Scientist: The target is the 16S rRNA processing protein RimM from Acidimicrobiia.

Target sequence: MLDDGTYDAIVVDAEPGDGPGSIRLELAIASGPHKGEVIAITAADPAYASTDPLELLAVPATIVVAGGEPVVTLEP

Starting minibinder: SKKQMEVMVRRLMKFLGLPGDEEEAKEKLSEAADVFEKSRAKRKAFLQEATKNGDFKNDEEFVKFALEFLKEVQ

This is the structural model for those sequences.
């Protein structure tokens, strides 16, 4: 479990989530003591309804953990 | 598709700070892209291992890693 903080990461796998606009991501932490650890985060955005998950592979991301809750932002 | 895998590999190289512009390297990595298209498990493991252990000095080192990775997981 990641401590609260901000982490650089990269998408290593992606698949459709439970509904339109939802994508289930797996990301590898790219720096720090957790480098190489993979975490799963479901990301939601209306734009994902028309996104092929394979287009997200290797996309850089920022993970912000606050109150034990991770939130991902993709930074193409 | 194979093109999507080639894009994935170039993104990874950019993320790792590599130029990714040598034509010989692009050709060798295009063959790896075929494997990644066919195996979800191999491409996930490749991305994870490159991120975990990726202190590559140049495109040539990255290509060597990728080709050796494919041999080990076949």
């Amino acid at each position: 479990m990641l401590d609260d903080g901000t982490y650089d990461a990269i998408v290593v796998d992606a698949e459709p989530g439970d509904g339109p606009g939802s994508i289930r991501l797996e990301l590898a932490i790219a720096s720090g003591p957790h480098k190489g650890e993979v975490i799963a985060i479901t990301a939601a955005d209306p734009a994902y309804a028309s996104t092929d998950p394979l287009e997200l592979l290797a996309v850089p991301a920022t993970i912000v953990v606050a109150g034990g809750e991770p939130v991902v932002t993709l930074e193409p | 598709s194979k093109k999507q895998m080639e894009v994935m590999v170039r993104r990874l190289m950019k993320f790792l700070g590599l130029p990714g512009d040598e034509e010989e390297a692009k050709e060798k990595l295009s063959e790896a892209a075929d494997v990644f298209e066919k195996s979800r498990a191999k491409r996930k493991a490749f991305l994870q291992e490159a991120t975990k252990n990726g202190d590559f000095k140049n495109d040539e080192e990255f290509v060597k890693f990728a080709l050796e990775f494919l041999k080990e997981v076949q």

Colleague: Every structure and binding outcome here is a computational prediction, and none comes from an experiment.

Scientist: The first trial makes N53K in binder helix 3 and E68D in helix 4. Neither original residue has a steady contact with the target. What happens?

Colleague: The pair scores above the start and becomes the baseline, the design that the next substitutions build on. Lys53 only grazes target Lys35, and Asp68 makes no lasting contact. That doesn't explain the gain, and neither substitution can be credited alone.

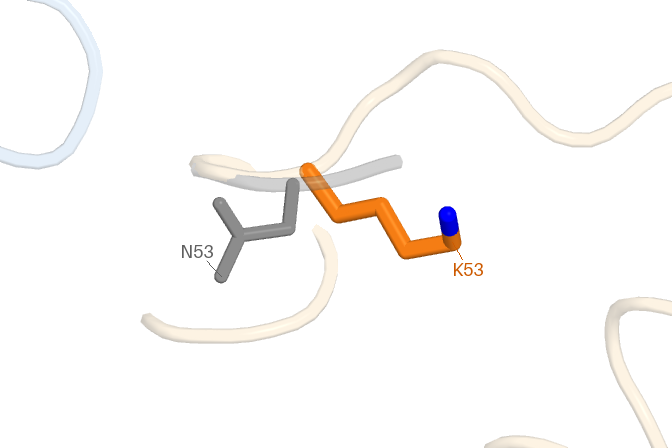
N53K, with the old side chain gray and the new one orange; target residues, blue in close-ups, are too distant to appear here. Only one of the repeated predictions is pictured each time, with dashes for its possible hydrogen bonds; the description keeps to bonds found in a majority of the models.

Scientist: Binder Gln4, in helix 1, hydrogen-bonds to target Asp52 and Glu55 and rests against Leu54 and Glu55. How does Q4Y fare?

Colleague: It ranks about level, so the baseline stays. Tyr4 gives up the hydrogen bonds and lies against target Leu54 and Leu57, while binder Met8 and Arg43 lose touch with Leu57. The ring's nonpolar contacts may roughly repay those losses.

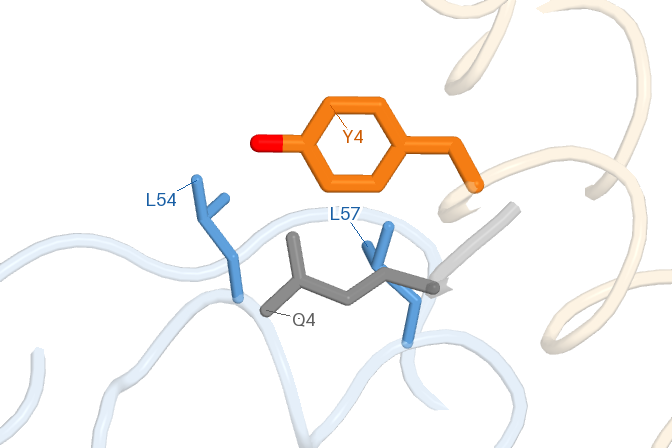
Q4Y beside target Leu54 and Leu57, with the old binder laid onto the new pose.

Scientist: What about L12F with R43W? Binder Leu12, in helix 1, brushes target Ile10 and Ala58, and Arg43, in helix 3, leans on target Leu57.

Colleague: Together they are predicted to be severely damaging. Phe12 meets target Ile10 and Trp43 covers Leu57 and Ala58, but binder Gln4 loses both hydrogen bonds and its contact with target Leu54. The added bulk may shift the binder, though this trial cannot say which ring matters.

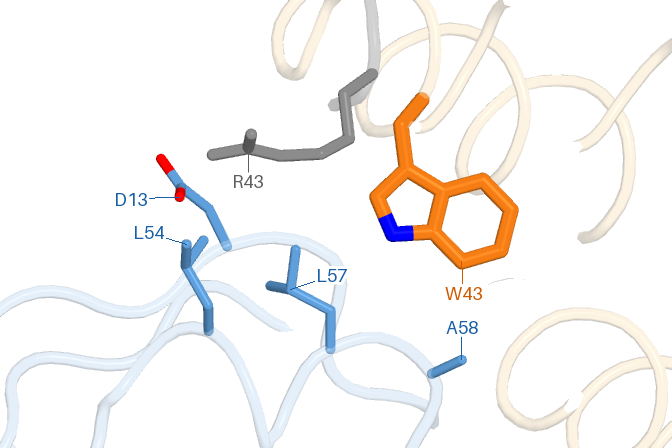
R43W with target Asp13, Leu54, Leu57 and Ala58.

Scientist: A32L is in binder helix 2 and S39D is in a loop. Neither old residue engages the target steadily. Does the ranking move?

Colleague: Hardly, and neither is kept. Both new residues stay off the interface, which probably explains it. Binder Arg43 gains a salt bridge to target Asp13, with no evident benefit.

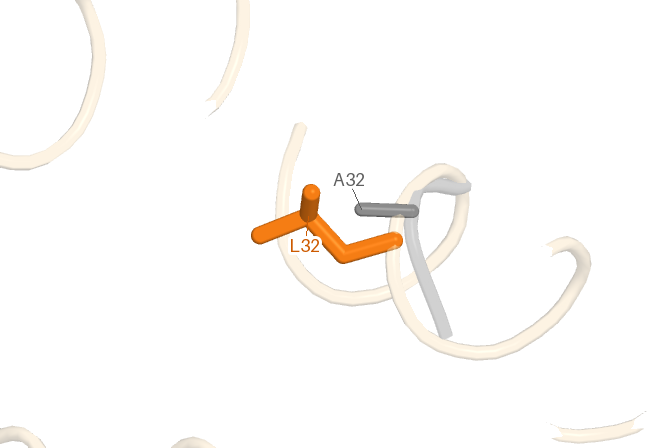
A32L, with no target residue near enough to draw.

Scientist: Now S39D comes with T51V. Binder Thr51, in helix 3, sits against target Ile10, Ala28 and Ala30.

Colleague: This pair is predicted to be tolerated, leaving the baseline unchanged. Val51 touches the same three residues, and Asp39 again has no steady partner. Valine is close to threonine in size and branching, so it plausibly fits the same small nonpolar patch.

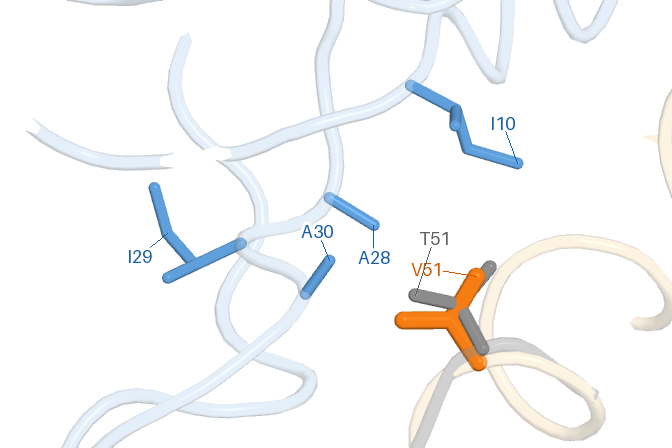
T51V with target Ile10, Ala28, Ile29 and Ala30.

Scientist: And R43W by itself, replacing the binder arginine that lies on target Leu57?

Colleague: It scores far below the baseline, so this substitution suffices for a large drop without L12F. Trp43 only skims target Leu57 and Ala58. Binder Arg40 loses its salt bridge to target Glu15 and gains a hydrogen bond to the Ala14 backbone. A rigid, neutral ring seems to suit this acidic neighborhood less than a flexible, positive side chain.

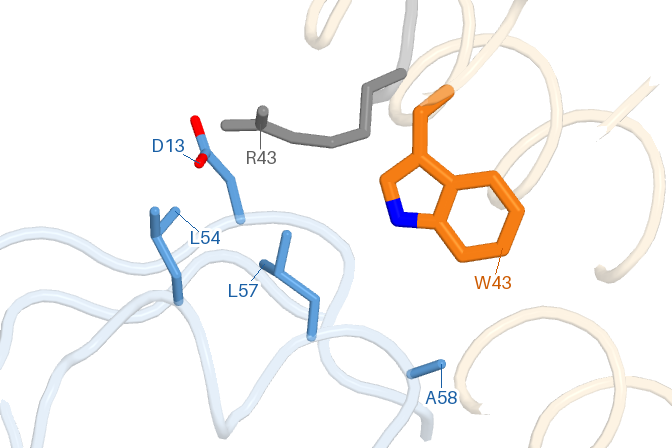
R43W near target Asp13, Leu54, Leu57 and Ala58.

Scientist: Next are L12R and K52R. Binder Leu12 lightly touches target Ile10 and Ala58, while Lys52, in helix 3, rests on target Gly36.

Colleague: The variant ranks far lower. Arg52 keeps the Gly36 contact, Arg12 just reaches Ala58, and binder Phe15 loses target Ala30. Putting a charge beside a nonpolar patch could be the cost, but the two substitutions aren't separated.

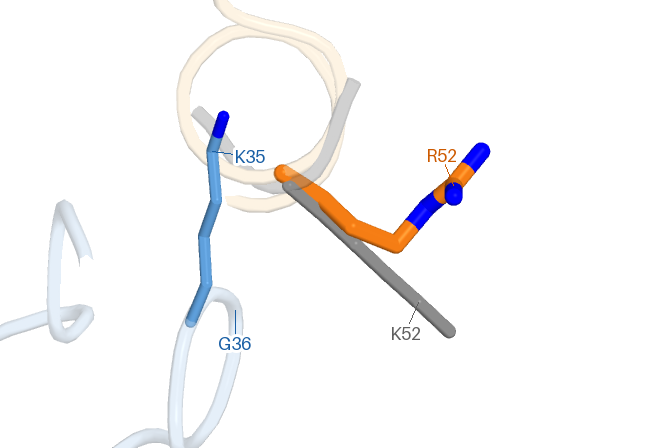
K52R with target Lys35 and Gly36.

Scientist: Binder Lys28, in helix 2, has no stable target contact. What does K28V do?

Colleague: It is predicted to boost binding, and it joins the baseline. Val28 also stays clear of the target, while binder Arg43 gains the salt bridge to target Asp13. That bridge also appears in variants that don't improve, so it is an incomplete explanation. An effect on the binder's own fold is possible.

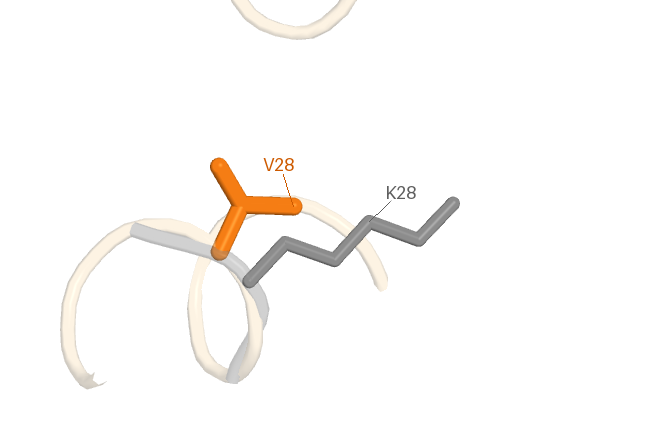
K28V, with no target residue within drawing range.

Scientist: E22S is in the same helix, at another binder residue with no regular target partner. How does it compare?

Colleague: It scores about even with the baseline and isn't carried forward. Ser22 makes no steady contact either, so the interface seems indifferent to losing this charge.

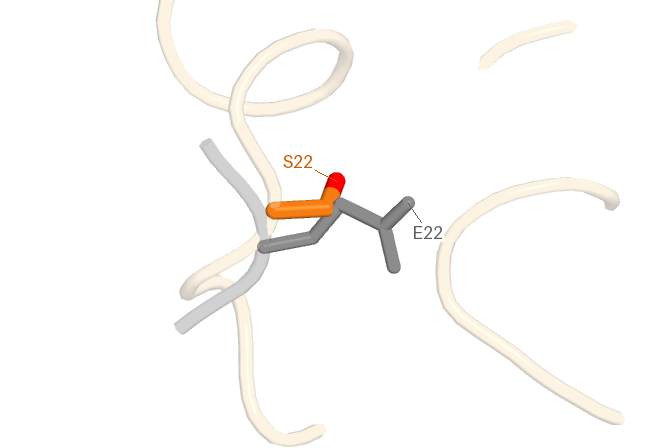
E22S, with no target residue close enough to show.

Scientist: Then come L29V in binder helix 2 and E72R in helix 4. Neither Leu29 nor Glu72 holds on to the target.

Colleague: The combination is predicted to be advantageous, and both enter the baseline. The new residues have no steady target contacts to explain why. A more positive binder might suit this acidic target, or valine might adjust how the helices fit together, but neither effect is isolated.

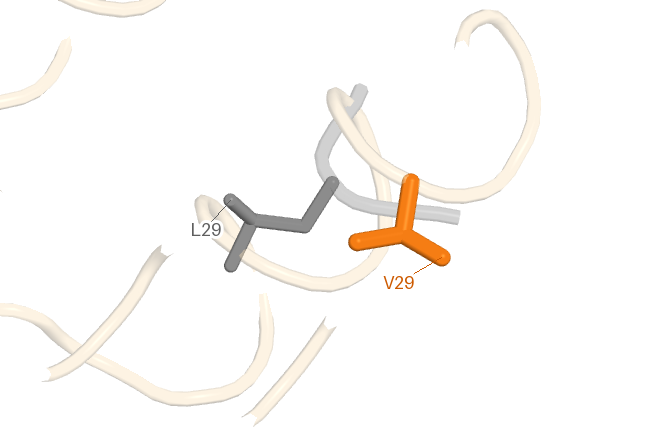
L29V, with no target residue nearby to draw.

Scientist: What of Q4D with T51V? Binder Gln4 hydrogen-bonds to target Asp52 and Glu55, and Thr51 covers target Ile10, Ala28 and Ala30.

Colleague: The rank is essentially unchanged, and the baseline stands. Asp4 loses the hydrogen bonds and sits near the like charge of target Asp52, while Val51 keeps only Ala28 and Ala30. Along with Q4Y, this suggests that the Gln4 hydrogen bonds contribute little.

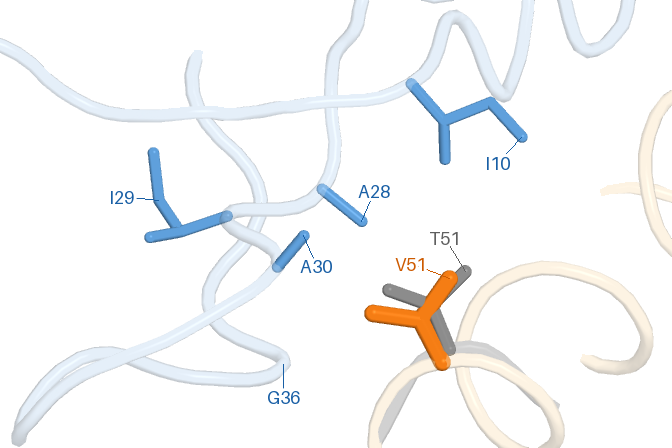
T51V with target Ile10, Ala28, Ile29, Ala30 and Gly36.

Scientist: Binder Arg11, in helix 1, hydrogen-bonds to the backbone of target Glu55 and Leu57 and lies along Ala58 and Val59. What follows from R11M?

Colleague: It is predicted to be tolerated, though it isn't adopted. Met11 loses those hydrogen bonds but keeps Ala58 and Val59. The arginine's long nonpolar stem, which methionine can mimic, may matter more than its charged tip.

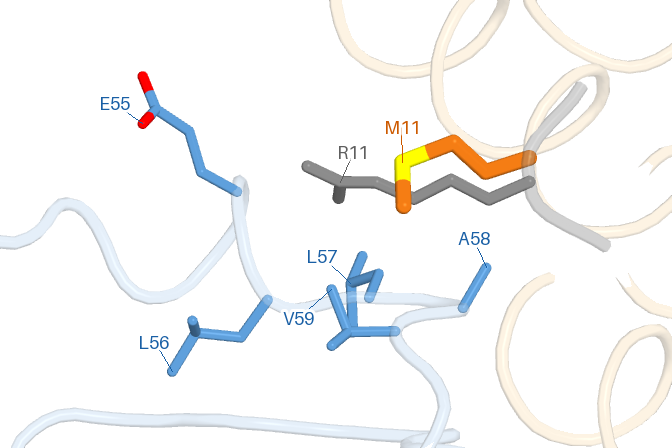
R11M beside the target stretch from Glu55 to Val59.

Scientist: Suppose that arginine takes R11I, together with F15R. Binder Phe15, one turn along, nestles against target Ala9, Ile10, Ala30 and Pro60.

Colleague: That is predicted to diminish binding sharply. Ile11 retains only target Ala58, and Arg15 only Ile10 and Pro60. Replacing an aromatic ring with a charge on a nonpolar patch is a likely cause, although the shorter, branched isoleucine may also contribute.

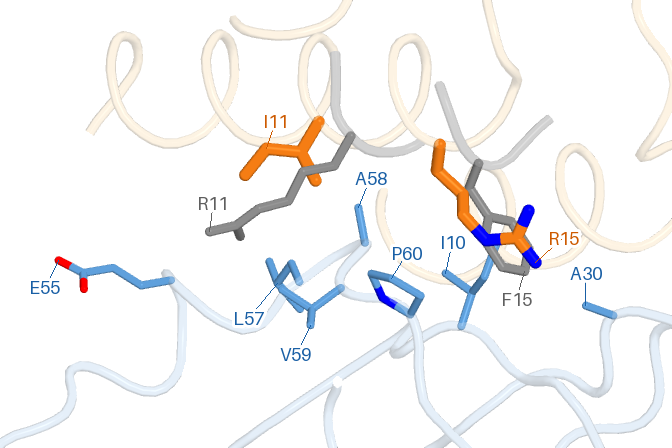
F15R and R11I with target Ile10, Ala30, Glu55 and Leu57 through Pro60.

Scientist: R40K and K44R both lie in binder helix 3. Arg40 forms salt bridges with target Asp13 and Glu15, while Lys44 pairs with target Glu26 and touches Val12.

Colleague: The variant scores on a par with the baseline, which remains in place. Lys40 bridges only to Glu15. Arg44 keeps both partners and adds close contact with target Glu26 and Val38. Preserving both positive charges opposite these acidic residues probably accounts for the tolerance.

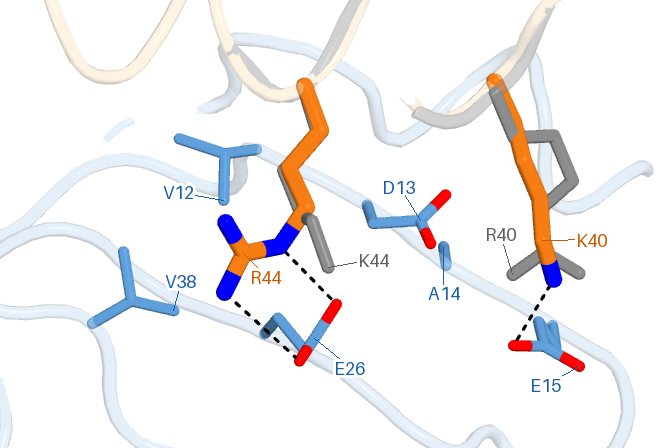
K44R and R40K with target Val12, Asp13, Ala14, Glu15, Glu26 and Val38.

Scientist: How about L47P with K52R? In helix 3, binder Leu47 presses on target Val12, and Lys52 on target Gly36.

Colleague: They rank far lower, and the binder can't be placed reliably on the target, so there are no new contacts to describe. Proline lacks the backbone hydrogen a helix needs and may distort helix 3. Still, K52R isn't tested alone, so it can't be cleared.

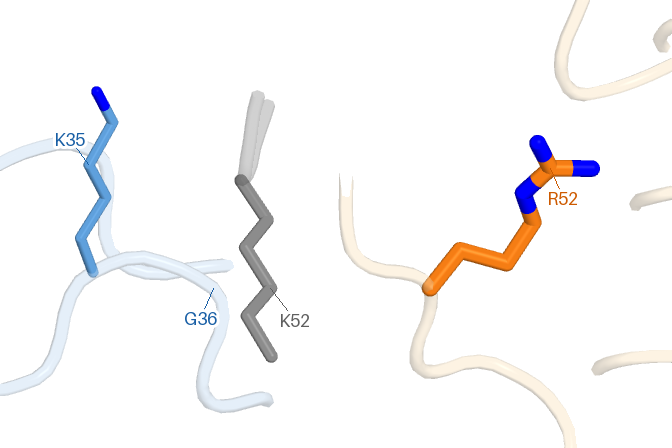
K52R near target Lys35 and Gly36, with the variant laid onto the earlier design's pose.

Scientist: Take Q48L and T51W in that helix. Binder Gln48 hydrogen-bonds to the target's Gly36 backbone and touches Val38, and Thr51 occupies the patch at target Ile10, Ala28 and Ala30.

Colleague: This pair falls far below the baseline. Leu48 trades both partners for target Val12. Trp51 keeps the patch and adds target Ile29, including a backbone hydrogen bond, but binder Phe15 loses target Ala9 and binder Lys52 loses target Gly36. Crowding by tryptophan, loss of the glutamine's hydrogen bond, or both may outweigh the added contacts.

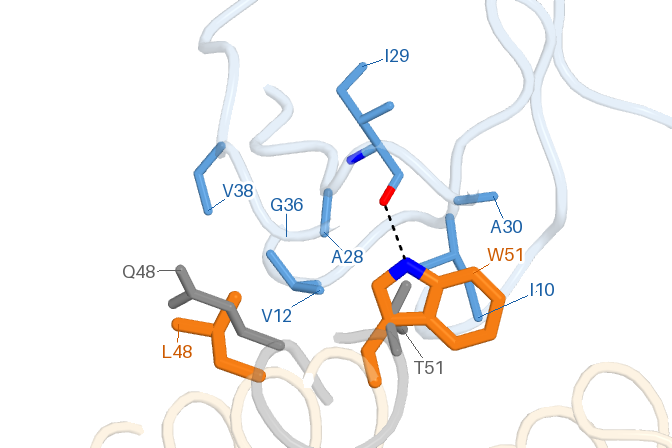
T51W and Q48L with target Ile10, Val12, Ala28 through Ala30, Gly36 and Val38.

Scientist: R11M returns, now with R43L. Binder Arg11 contacts target Glu55 and Leu57 through Val59, and Arg43 bridges to target Asp13 while leaning on Leu57.

Colleague: The pair is predicted to be damaging. Met11 holds Ala58 and Val59, and Leu43 keeps Leu57, but the salt bridge goes, as do the hydrogen bonds of binder Gln4. Since R11M alone is tolerated, R43L is implicated, at least in this combination. Like tryptophan, leucine removes a positive charge that seems useful here.

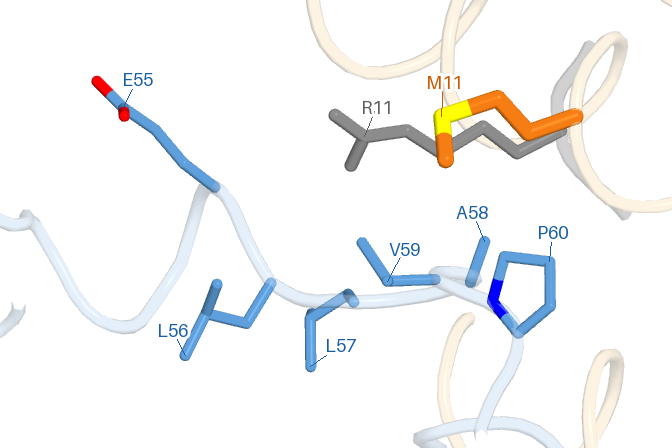
R11M beside the target stretch from Glu55 to Pro60.

Scientist: And K52V, at the binder lysine resting on target Gly36?

Colleague: It ranks alongside the baseline and isn't retained. Val52 makes a backbone hydrogen bond to target Lys35, while binder Thr51 loses target Ala28. A backbone bond needs no particular side chain, which may be why lysine is dispensable here.

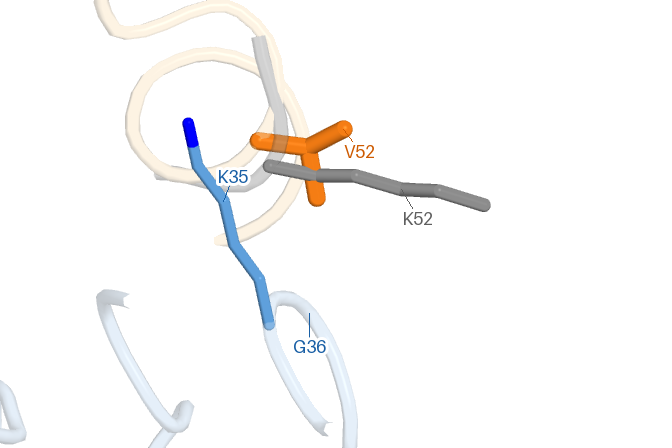
K52V with target Lys35 and Gly36.

Scientist: Which design ranks highest overall?

Colleague: The one carrying K28V, L29V, N53K, E68D and E72R. It scores far above the start and has a confidently predicted interface, although none of those substitutions makes a steady target contact.

Its sequence is: SKKQMEVMVRRLMKFLGLPGDEEEAKEVVSEAADVFEKSRAKRKAFLQEATKKGDFKNDEEFVKFALDFLKRVQ

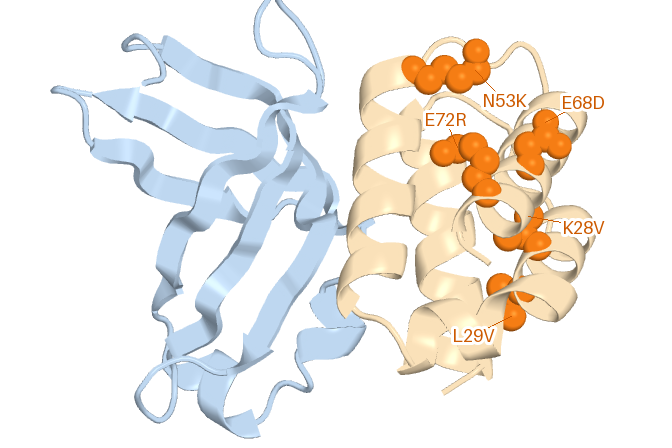
The whole final complex, with the target pale blue, the binder pale orange and the side chains that differ from the start as orange spheres.

Scientist: So what does this target want from a binder?

Colleague: The predictions favor a nonpolar center with positive charges beside it, presented by helices 1 and 3. Binder Phe15 and a small side chain at 51, threonine or valine, cover the patch around target Ile10 and Ala30. Binder Leu47 covers target Val12, Met8 meets target Leu57, and Gln48 reaches the target's Gly36 backbone. Positive residues at binder positions 40, 43 and 44 face target Asp13, Glu15 and Glu26, with arginine preferred over leucine or tryptophan at 43. Binder position 11 accepts a long arginine or methionine, position 4 is permissive, and 52 accepts valine.

The predictions most clearly disfavor tryptophan at binder position 43. On the weaker evidence of paired substitutions, they also discourage arginine at 12 or 15, proline within helix 3, and a bulky residue at 51 combined with loss of Gln48. They favor keeping this contact face intact while varying positions away from it.